User: Which surface of the target does this minibinder cover? The target is a GIY-YIG domain-containing protein from Planctomycetota.

Target sequence: MSRISTVKFTGKSGVAYPFDVYPYDMFWDEGMAGVYFVSNRHKAKTKKFTHQSLLIGETGDMQREFREHPKSGELTKLKANMICVCRKNSPEQRKKIAEDLIAAYEPPCN

Starting binder: MSMSREEFERYQRNRPYIKEVIRRMRAKGMTNEEIKAYAEEHHKRMGSPNSLILQIALEILAEE

Advisor: It covers the target's loop from Asp25 to Glu30, including Phe27, along with strands bearing Asp20, Tyr22 and Arg87 and a helix bearing Gln63 and Arg67. The binder meets this surface with three helices and a loop. All structures and outcomes here are computed from modelled complexes, not measured. The starting binder is the baseline until a design is predicted to beat it.

User: Evaluate how R45K/I53G affects this binder compared with the baseline.

Advisor: It probably underperforms by a wide margin. The binder's Arg45, in helix 2, forms a salt bridge with target Asp20 and hydrogen-bonds to the backbone of Ser5 and Val21. Its Ile53, in helix 3, rests on target Phe27. The design has no reliable pose, and either replacement could be responsible.

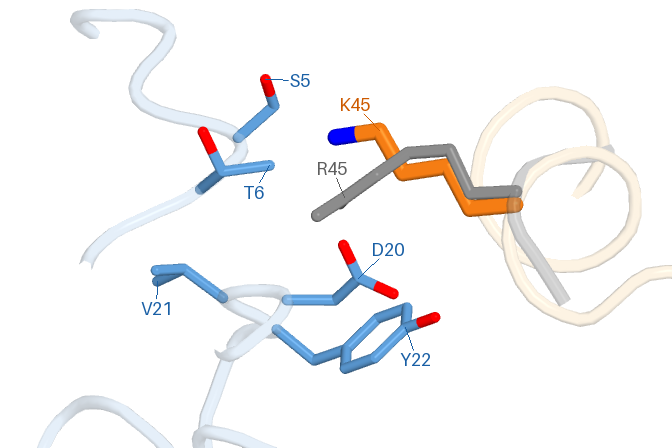
R45K, overlaid on the baseline pose near target Ser5, Asp20 and Val21, with the old side chain gray, the new one orange and target residues blue. These views use one predicted model apiece and draw its polar contacts as dashes; a bond that most other predictions lack is treated as absent in the text.

User: Would A39F/I53G be preferred over the baseline for engaging the target?

Advisor: No, the baseline is predicted to bind better. In helix 2, the binder's Phe39 touches target Phe27 as Ala39 does, but Gly53 hardly reaches it. The binder shifts, and its Arg13 and Tyr17 lose hydrogen bonds to the target backbone at Arg67 and Met26, respectively. Adding bulk at one position apparently fails to make up for removing it at the other.

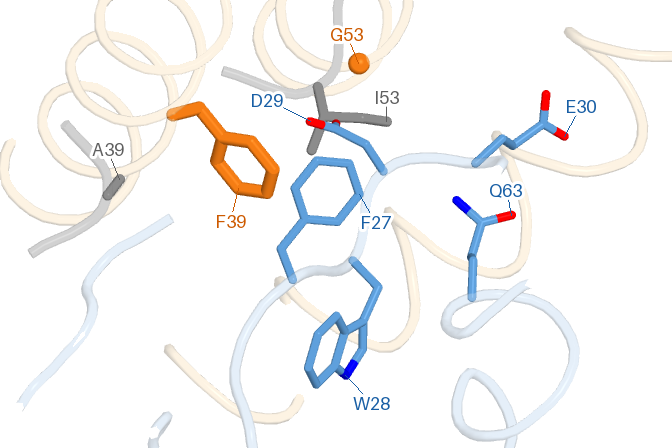
A39F/I53G beside target Phe27, Trp28 and Asp29.

User: Should I expect N14S to leave binding intact, or change it?

Advisor: Expect a change for the worse. The binder's Asn14, in helix 1, hydrogen-bonds to target Glu30 and Gln63, linking the loop and helix. Serine is probably too short to span them, though no dependable pose emerges to show this.

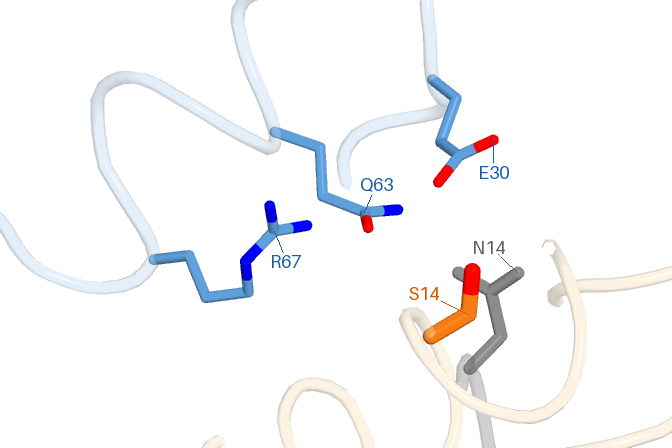
N14S near target Glu30, Gln63 and Arg67.

User: How does R13E/I53F compare with the baseline?

Advisor: It probably falls far short. The binder's Arg13, in helix 1, forms a salt bridge with target Glu30, which glutamate would tend to repel. Phe53 may also crowd target Phe27. With both changed and the pose uncertain, neither explanation is established.

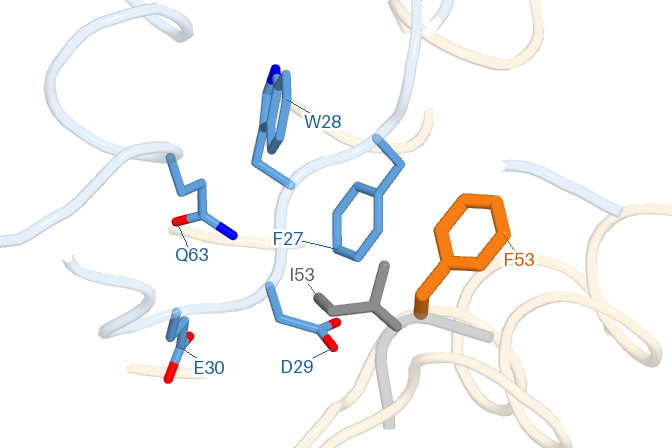
I53F near target Phe27, Trp28 and Asp29.

User: Would Y17H be preferred?

Advisor: No, the predictions favor the baseline. The binder's Tyr17, in helix 1, lies against target Gln63 and Arg67 and hydrogen-bonds to the backbone of Met26 and Trp28. Histidine's shorter reach and smaller ring plausibly cannot do both jobs, although the model finds no convincing placement to inspect.

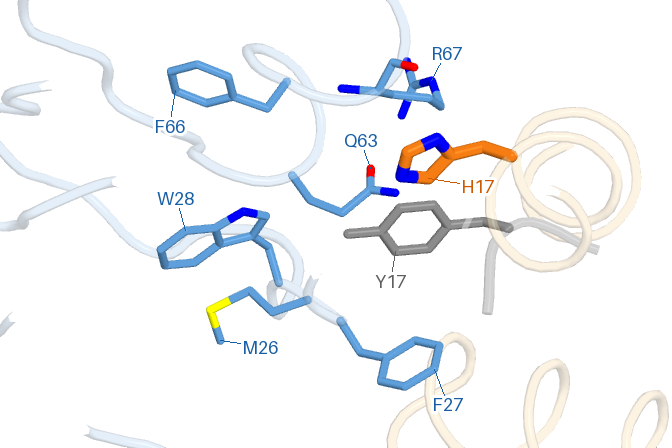
Y17H among target Met26, Trp28, Gln63 and Arg67.

User: Does I18L leave binding intact?

Advisor: It is predicted to weaken it. The binder's Ile18, in helix 1, packs against target Phe27. Leucine is the same size and similarly hydrophobic but branches farther from the backbone, so shape may matter here. The design's pose is too uncertain to confirm that.

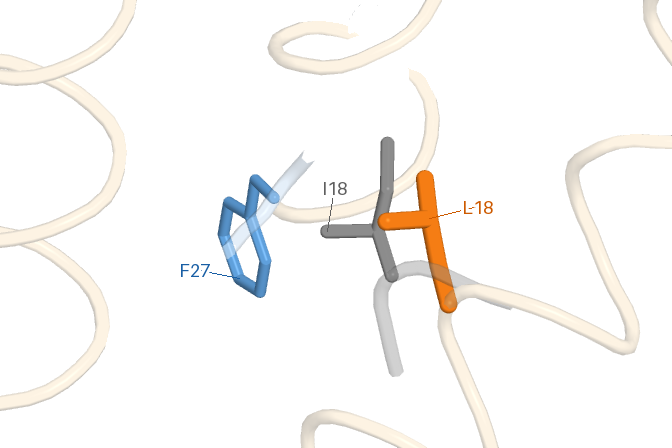
I18L beside target Phe27.

User: Evaluate R13K/A39K against the baseline.

Advisor: It probably performs much worse, and it has no trustworthy pose. The binder's Lys13 keeps a positive charge for target Glu30 but lacks arginine's broad hydrogen-bonding group. Lys39 puts a long, charged side chain where alanine meets target Phe27. Either could be costly.

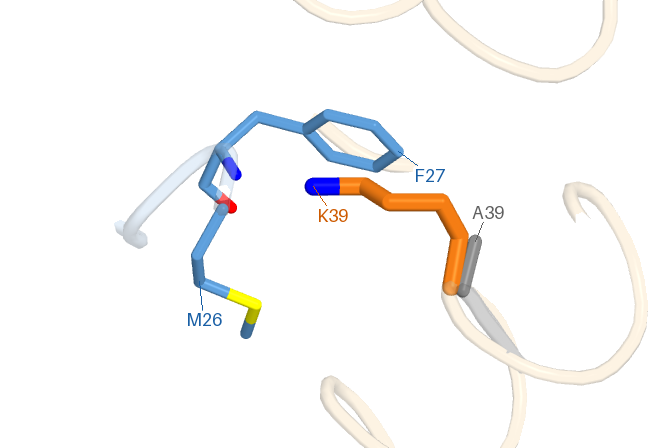
A39K, overlaid on the baseline pose near target Met26 and Phe27.

User: Would Y17E/S48E engage the target better?

Advisor: No, the baseline is predicted to bind far better. Glu17 removes the binder's ring from target Gln63 and Arg67. In the binder's loop, Ser48 hydrogen-bonds to target Asp29, so glutamate there could bring like charges together. No reliable pose is available to help separate the effects.

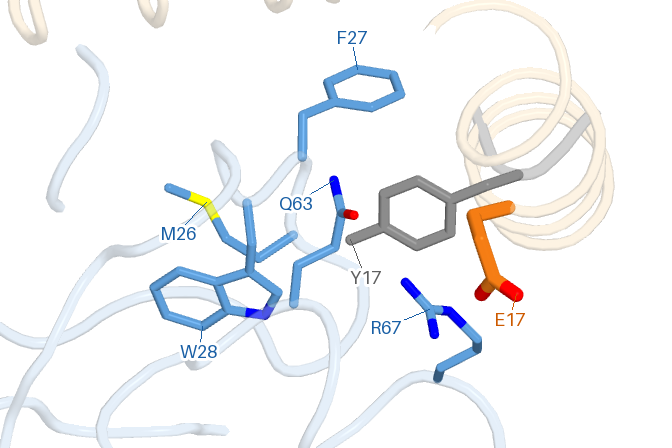
Y17E near target Met26, Trp28, Gln63 and Arg67.

User: Should I expect I53V to change binding?

Advisor: Yes, expect a change for the better, and this design becomes the baseline. The binder's Val53 still packs against target Phe27 with one carbon fewer, while its Arg45 loses the salt bridge to target Asp20. A compact branched side chain may fit more comfortably, but the contacts do not explain the gain.

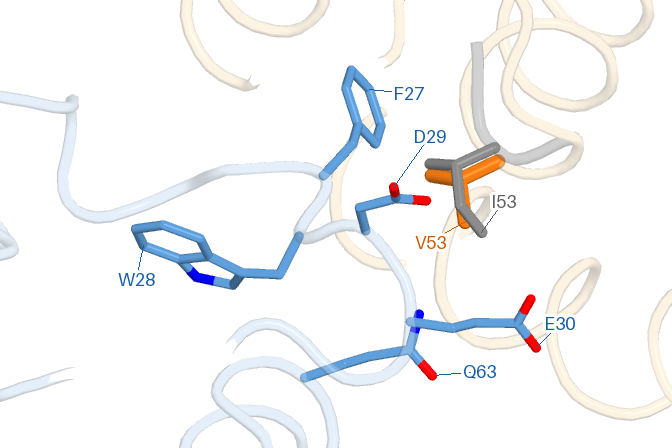
I53V beside target Phe27, Trp28 and Asp29.

User: How does R10K/A57V compare with that baseline?

Advisor: It probably outperforms it, and both replacements are carried forward with I53V. In helix 1, the binder's Lys10 rests against target Glu30 without Arg10's salt bridge. In helix 3, Val57 offers target Phe27 more hydrophobic surface than alanine. The binder's His43 and Ser51 gain hydrogen bonds to target Asp29, while its Val21 loses contact with target Met26. Closer packing may help, but neither replacement can be credited alone.

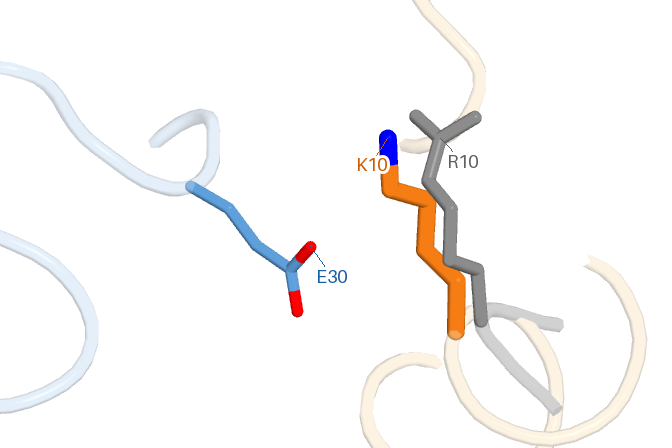
R10K beside target Glu30.

User: Would Y17H be preferred on this background?

Advisor: No, the baseline is predicted to bind much better. The binder's His17 keeps the hydrogen bond to target Trp28's backbone and the contact with Gln63, but loses Met26 and Arg67. The pose shifts, and along helix 1, Lys10, Ile22 and Arg24 lose packing against target Glu30, Phe27 and Asp25, respectively. Tyrosine's reach may help seat the whole helix.

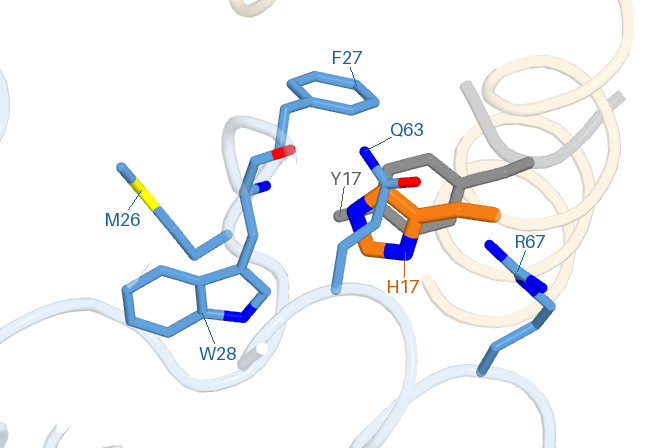
Y17H near target Met26, Trp28, Gln63 and Arg67.

User: Does R45A leave binding intact, or change it?

Advisor: It is predicted to make it much worse. In this baseline, the binder's Arg45 lies against target Tyr22 and hydrogen-bonds to the backbone of Ile4, Ser5 and Val21. Ala45 only grazes target Ser2. The binder's Tyr38 gains some packing elsewhere, but that apparently cannot replace a long side chain reaching the target's strands.

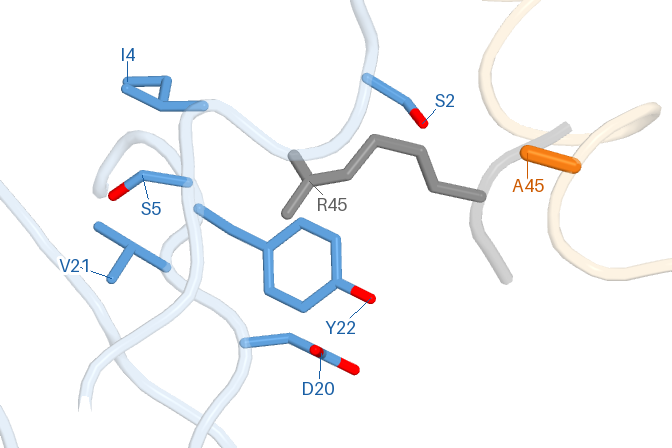
R45A near target Ile4, Ser5, Val21 and Tyr22.

User: Evaluate Y17H/M46L.

Advisor: It probably underperforms badly. The binder's Met46, in helix 2, nestles against target Tyr22, Met26 and Met32, and its backbone hydrogen-bonds to Arg87. Leu46 merely brushes target Asp29, and His17 makes only glancing contacts as the binder shifts. Y17H alone already carries a large predicted penalty, so leucine's share is unknown.

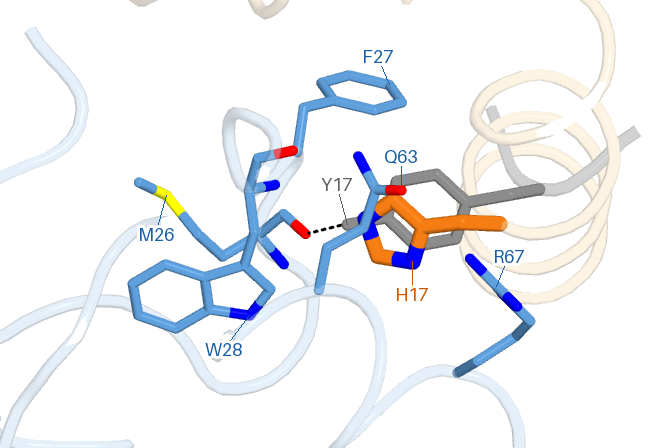
Y17H near target Met26, Phe27, Trp28 and Arg67.

User: Would A39E be preferred over the baseline?

Advisor: No, its predicted binding is far weaker, with no credible pose. The binder's Ala39 sits against target Phe27, where a carboxylate would probably be shielded from water without a charge partner. The phenylalanine and lysine designs also fare worse, though each includes another replacement. Together they suggest a tight, nonpolar space.

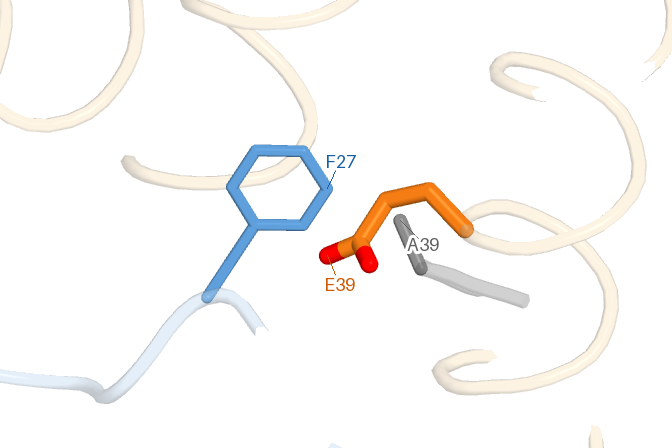
A39E beside target Phe27.

User: What should I expect from R13E/M46F?

Advisor: Expect a large change for the worse. The binder's Glu13 replaces a salt bridge to target Glu30 with likely repulsion, and Phe46 puts a rigid ring where methionine bends among target Tyr22, Met26 and Met32. The pose is unresolved, and the cost cannot be assigned to either one.

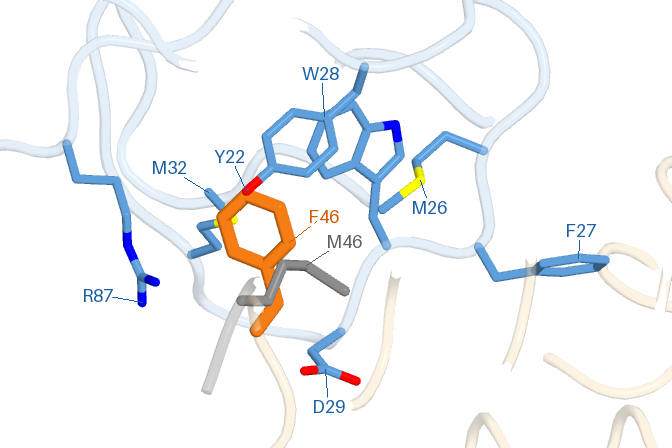
M46F, overlaid on the baseline pose near target Tyr22, Met26, Met32 and Arg87.

User: How does K19E/H42A compare?

Advisor: It probably outperforms the baseline, and both replacements are kept. Binder position 19, in helix 1, has no lasting target contact with either charge. In helix 2, His42 touches target Tyr22, Pro23 and Met26, whereas Ala42 keeps only Met26. The binder's Tyr38 gains contact with Met26, and its Arg45 trades the hydrogen bond to target Val21 for a salt bridge with Asp20. Removing the ring may let these neighbors settle, but Glu19 could also contribute through charge or helix stability.

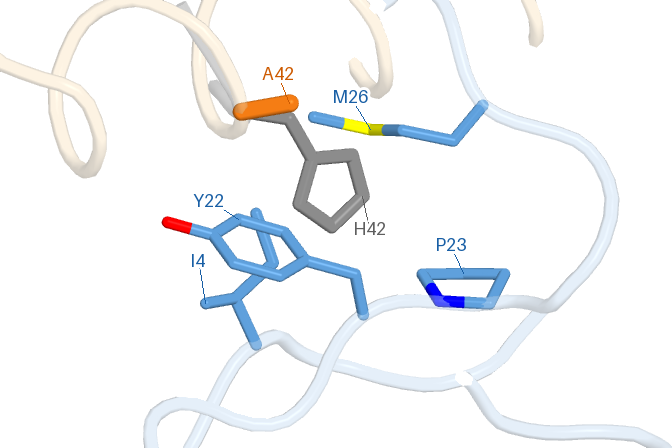
H42A near target Tyr22, Pro23 and Met26.

User: Would A42V be preferred over this baseline?

Advisor: No, neither is predicted to bind appreciably better, so Ala42 stays. The binder's Val42 touches target Tyr22 as well as Met26, while its Arg13 loses packing against target Glu30. There seems to be room for either small nonpolar residue, and the added contact brings no evident benefit.

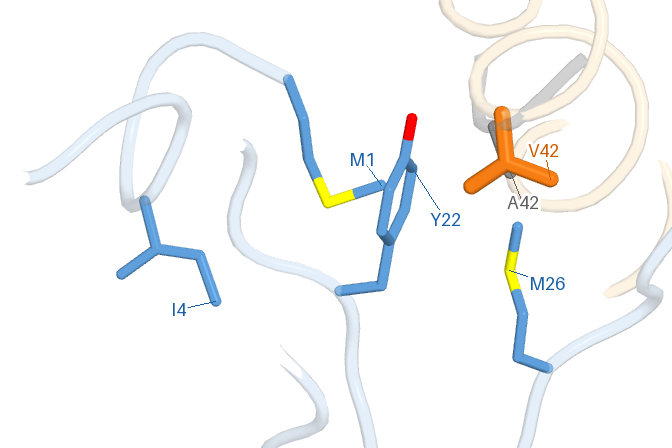
A42V near target Tyr22 and Met26.

User: Should I expect M46H to leave binding intact?

Advisor: No, expect it to become much weaker. The binder's His46 retains target Tyr22, Met32 and the backbone hydrogen bond to Arg87, but loses Met26. The binder's Met25 and Tyr38 also lose contacts with target Asp25. This patch seems to suit a flexible, unbranched hydrophobic chain, which is consistent with the leucine and phenylalanine designs.

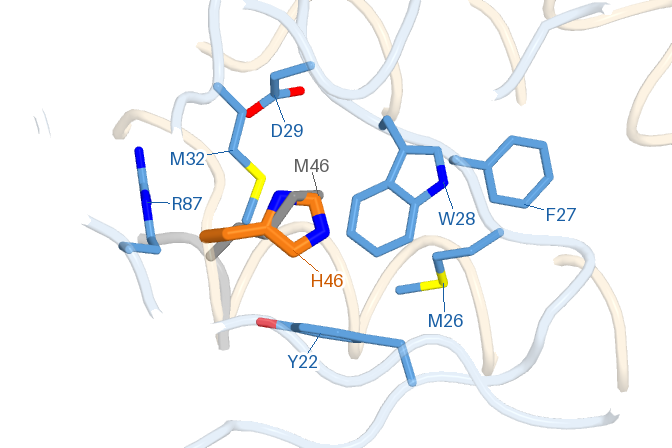
M46H among target Tyr22, Met26, Met32 and Arg87.

User: Evaluate R45K/V53G against the baseline.

Advisor: It probably underperforms by a large margin. The binder's Lys45 lacks arginine's salt bridge to target Asp20 but hydrogen-bonds to the backbone of Ile4, Ser5 and Val21. Gly53 gives up valine's packing against target Phe27 and Trp28, and the binder's Ile35 also loses Phe27. Glycine may leave a gap and loosen helix 3, although neither replacement is tested alone.

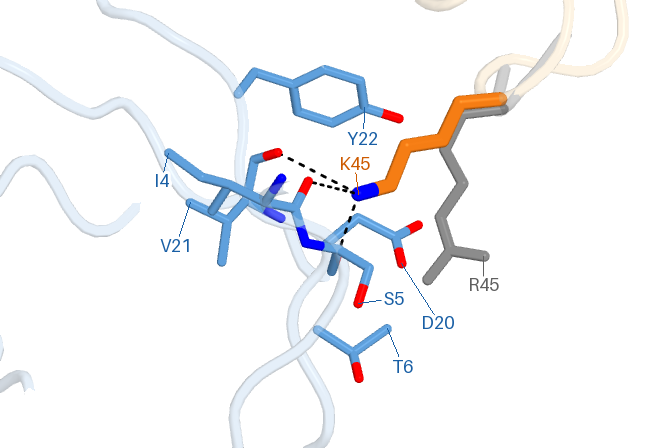
R45K near target Ile4, Ser5, Asp20 and Val21.

User: Which design is best overall?

Advisor: The one carrying R10K/K19E/H42A/I53V/A57V. It is predicted to bind far better than the starting binder, and its interface is modelled with confidence.

Its sequence: MSMSREEFEKYQRNRPYIEEVIRRMRAKGMTNEEIKAYAEEAHKRMGSPNSLVLQIVLEILAEE

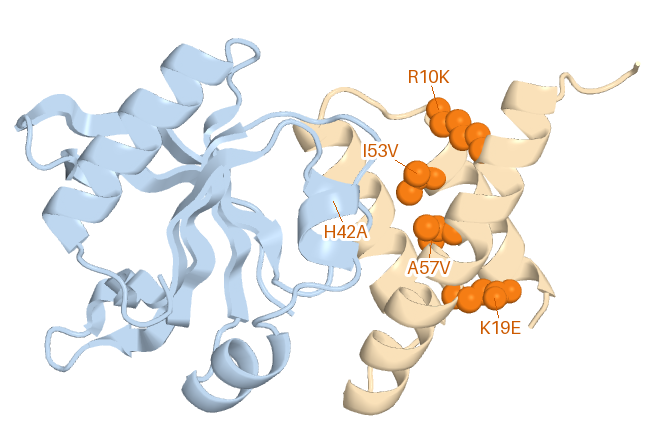
The whole final complex, with the target pale blue, the binder pale orange and the side chains that differ from the start shown as orange spheres.

User: What does this target want from a binder?

Advisor: The predictions favor a close-fitting, largely nonpolar pocket around target Phe27, built from all three binder helices. It includes Ile18, Val21, Ile22, Ala39, Val53 and Val57. Shape appears to matter, since isoleucine is preferred to leucine at 18 and valine to isoleucine at 53.

Around that pocket, they favor binder Tyr17 and Asn14 linking the target's loop to its helix, Arg45 reaching the strands near target Asp20, and Met46 against target Tyr22, Met26 and Met32. Alanine or valine suits binder position 42. The best design also meets the target's acidic residues with positive charges or hydrogen-bond donors: Arg13 at Glu30, Arg24 and Lys28 at Asp25, and His43, Ser48 and Ser51 at Asp29.

Single replacements argue against shortening binder residues 14, 17 or 45, or placing glutamate at 39 or histidine at 46. With less certainty, because they appear only in pairs, the predictions also discourage glycine or phenylalanine at 53, bulk at 39, and acidic side chains at 13 or 48, facing the target's own negative charges.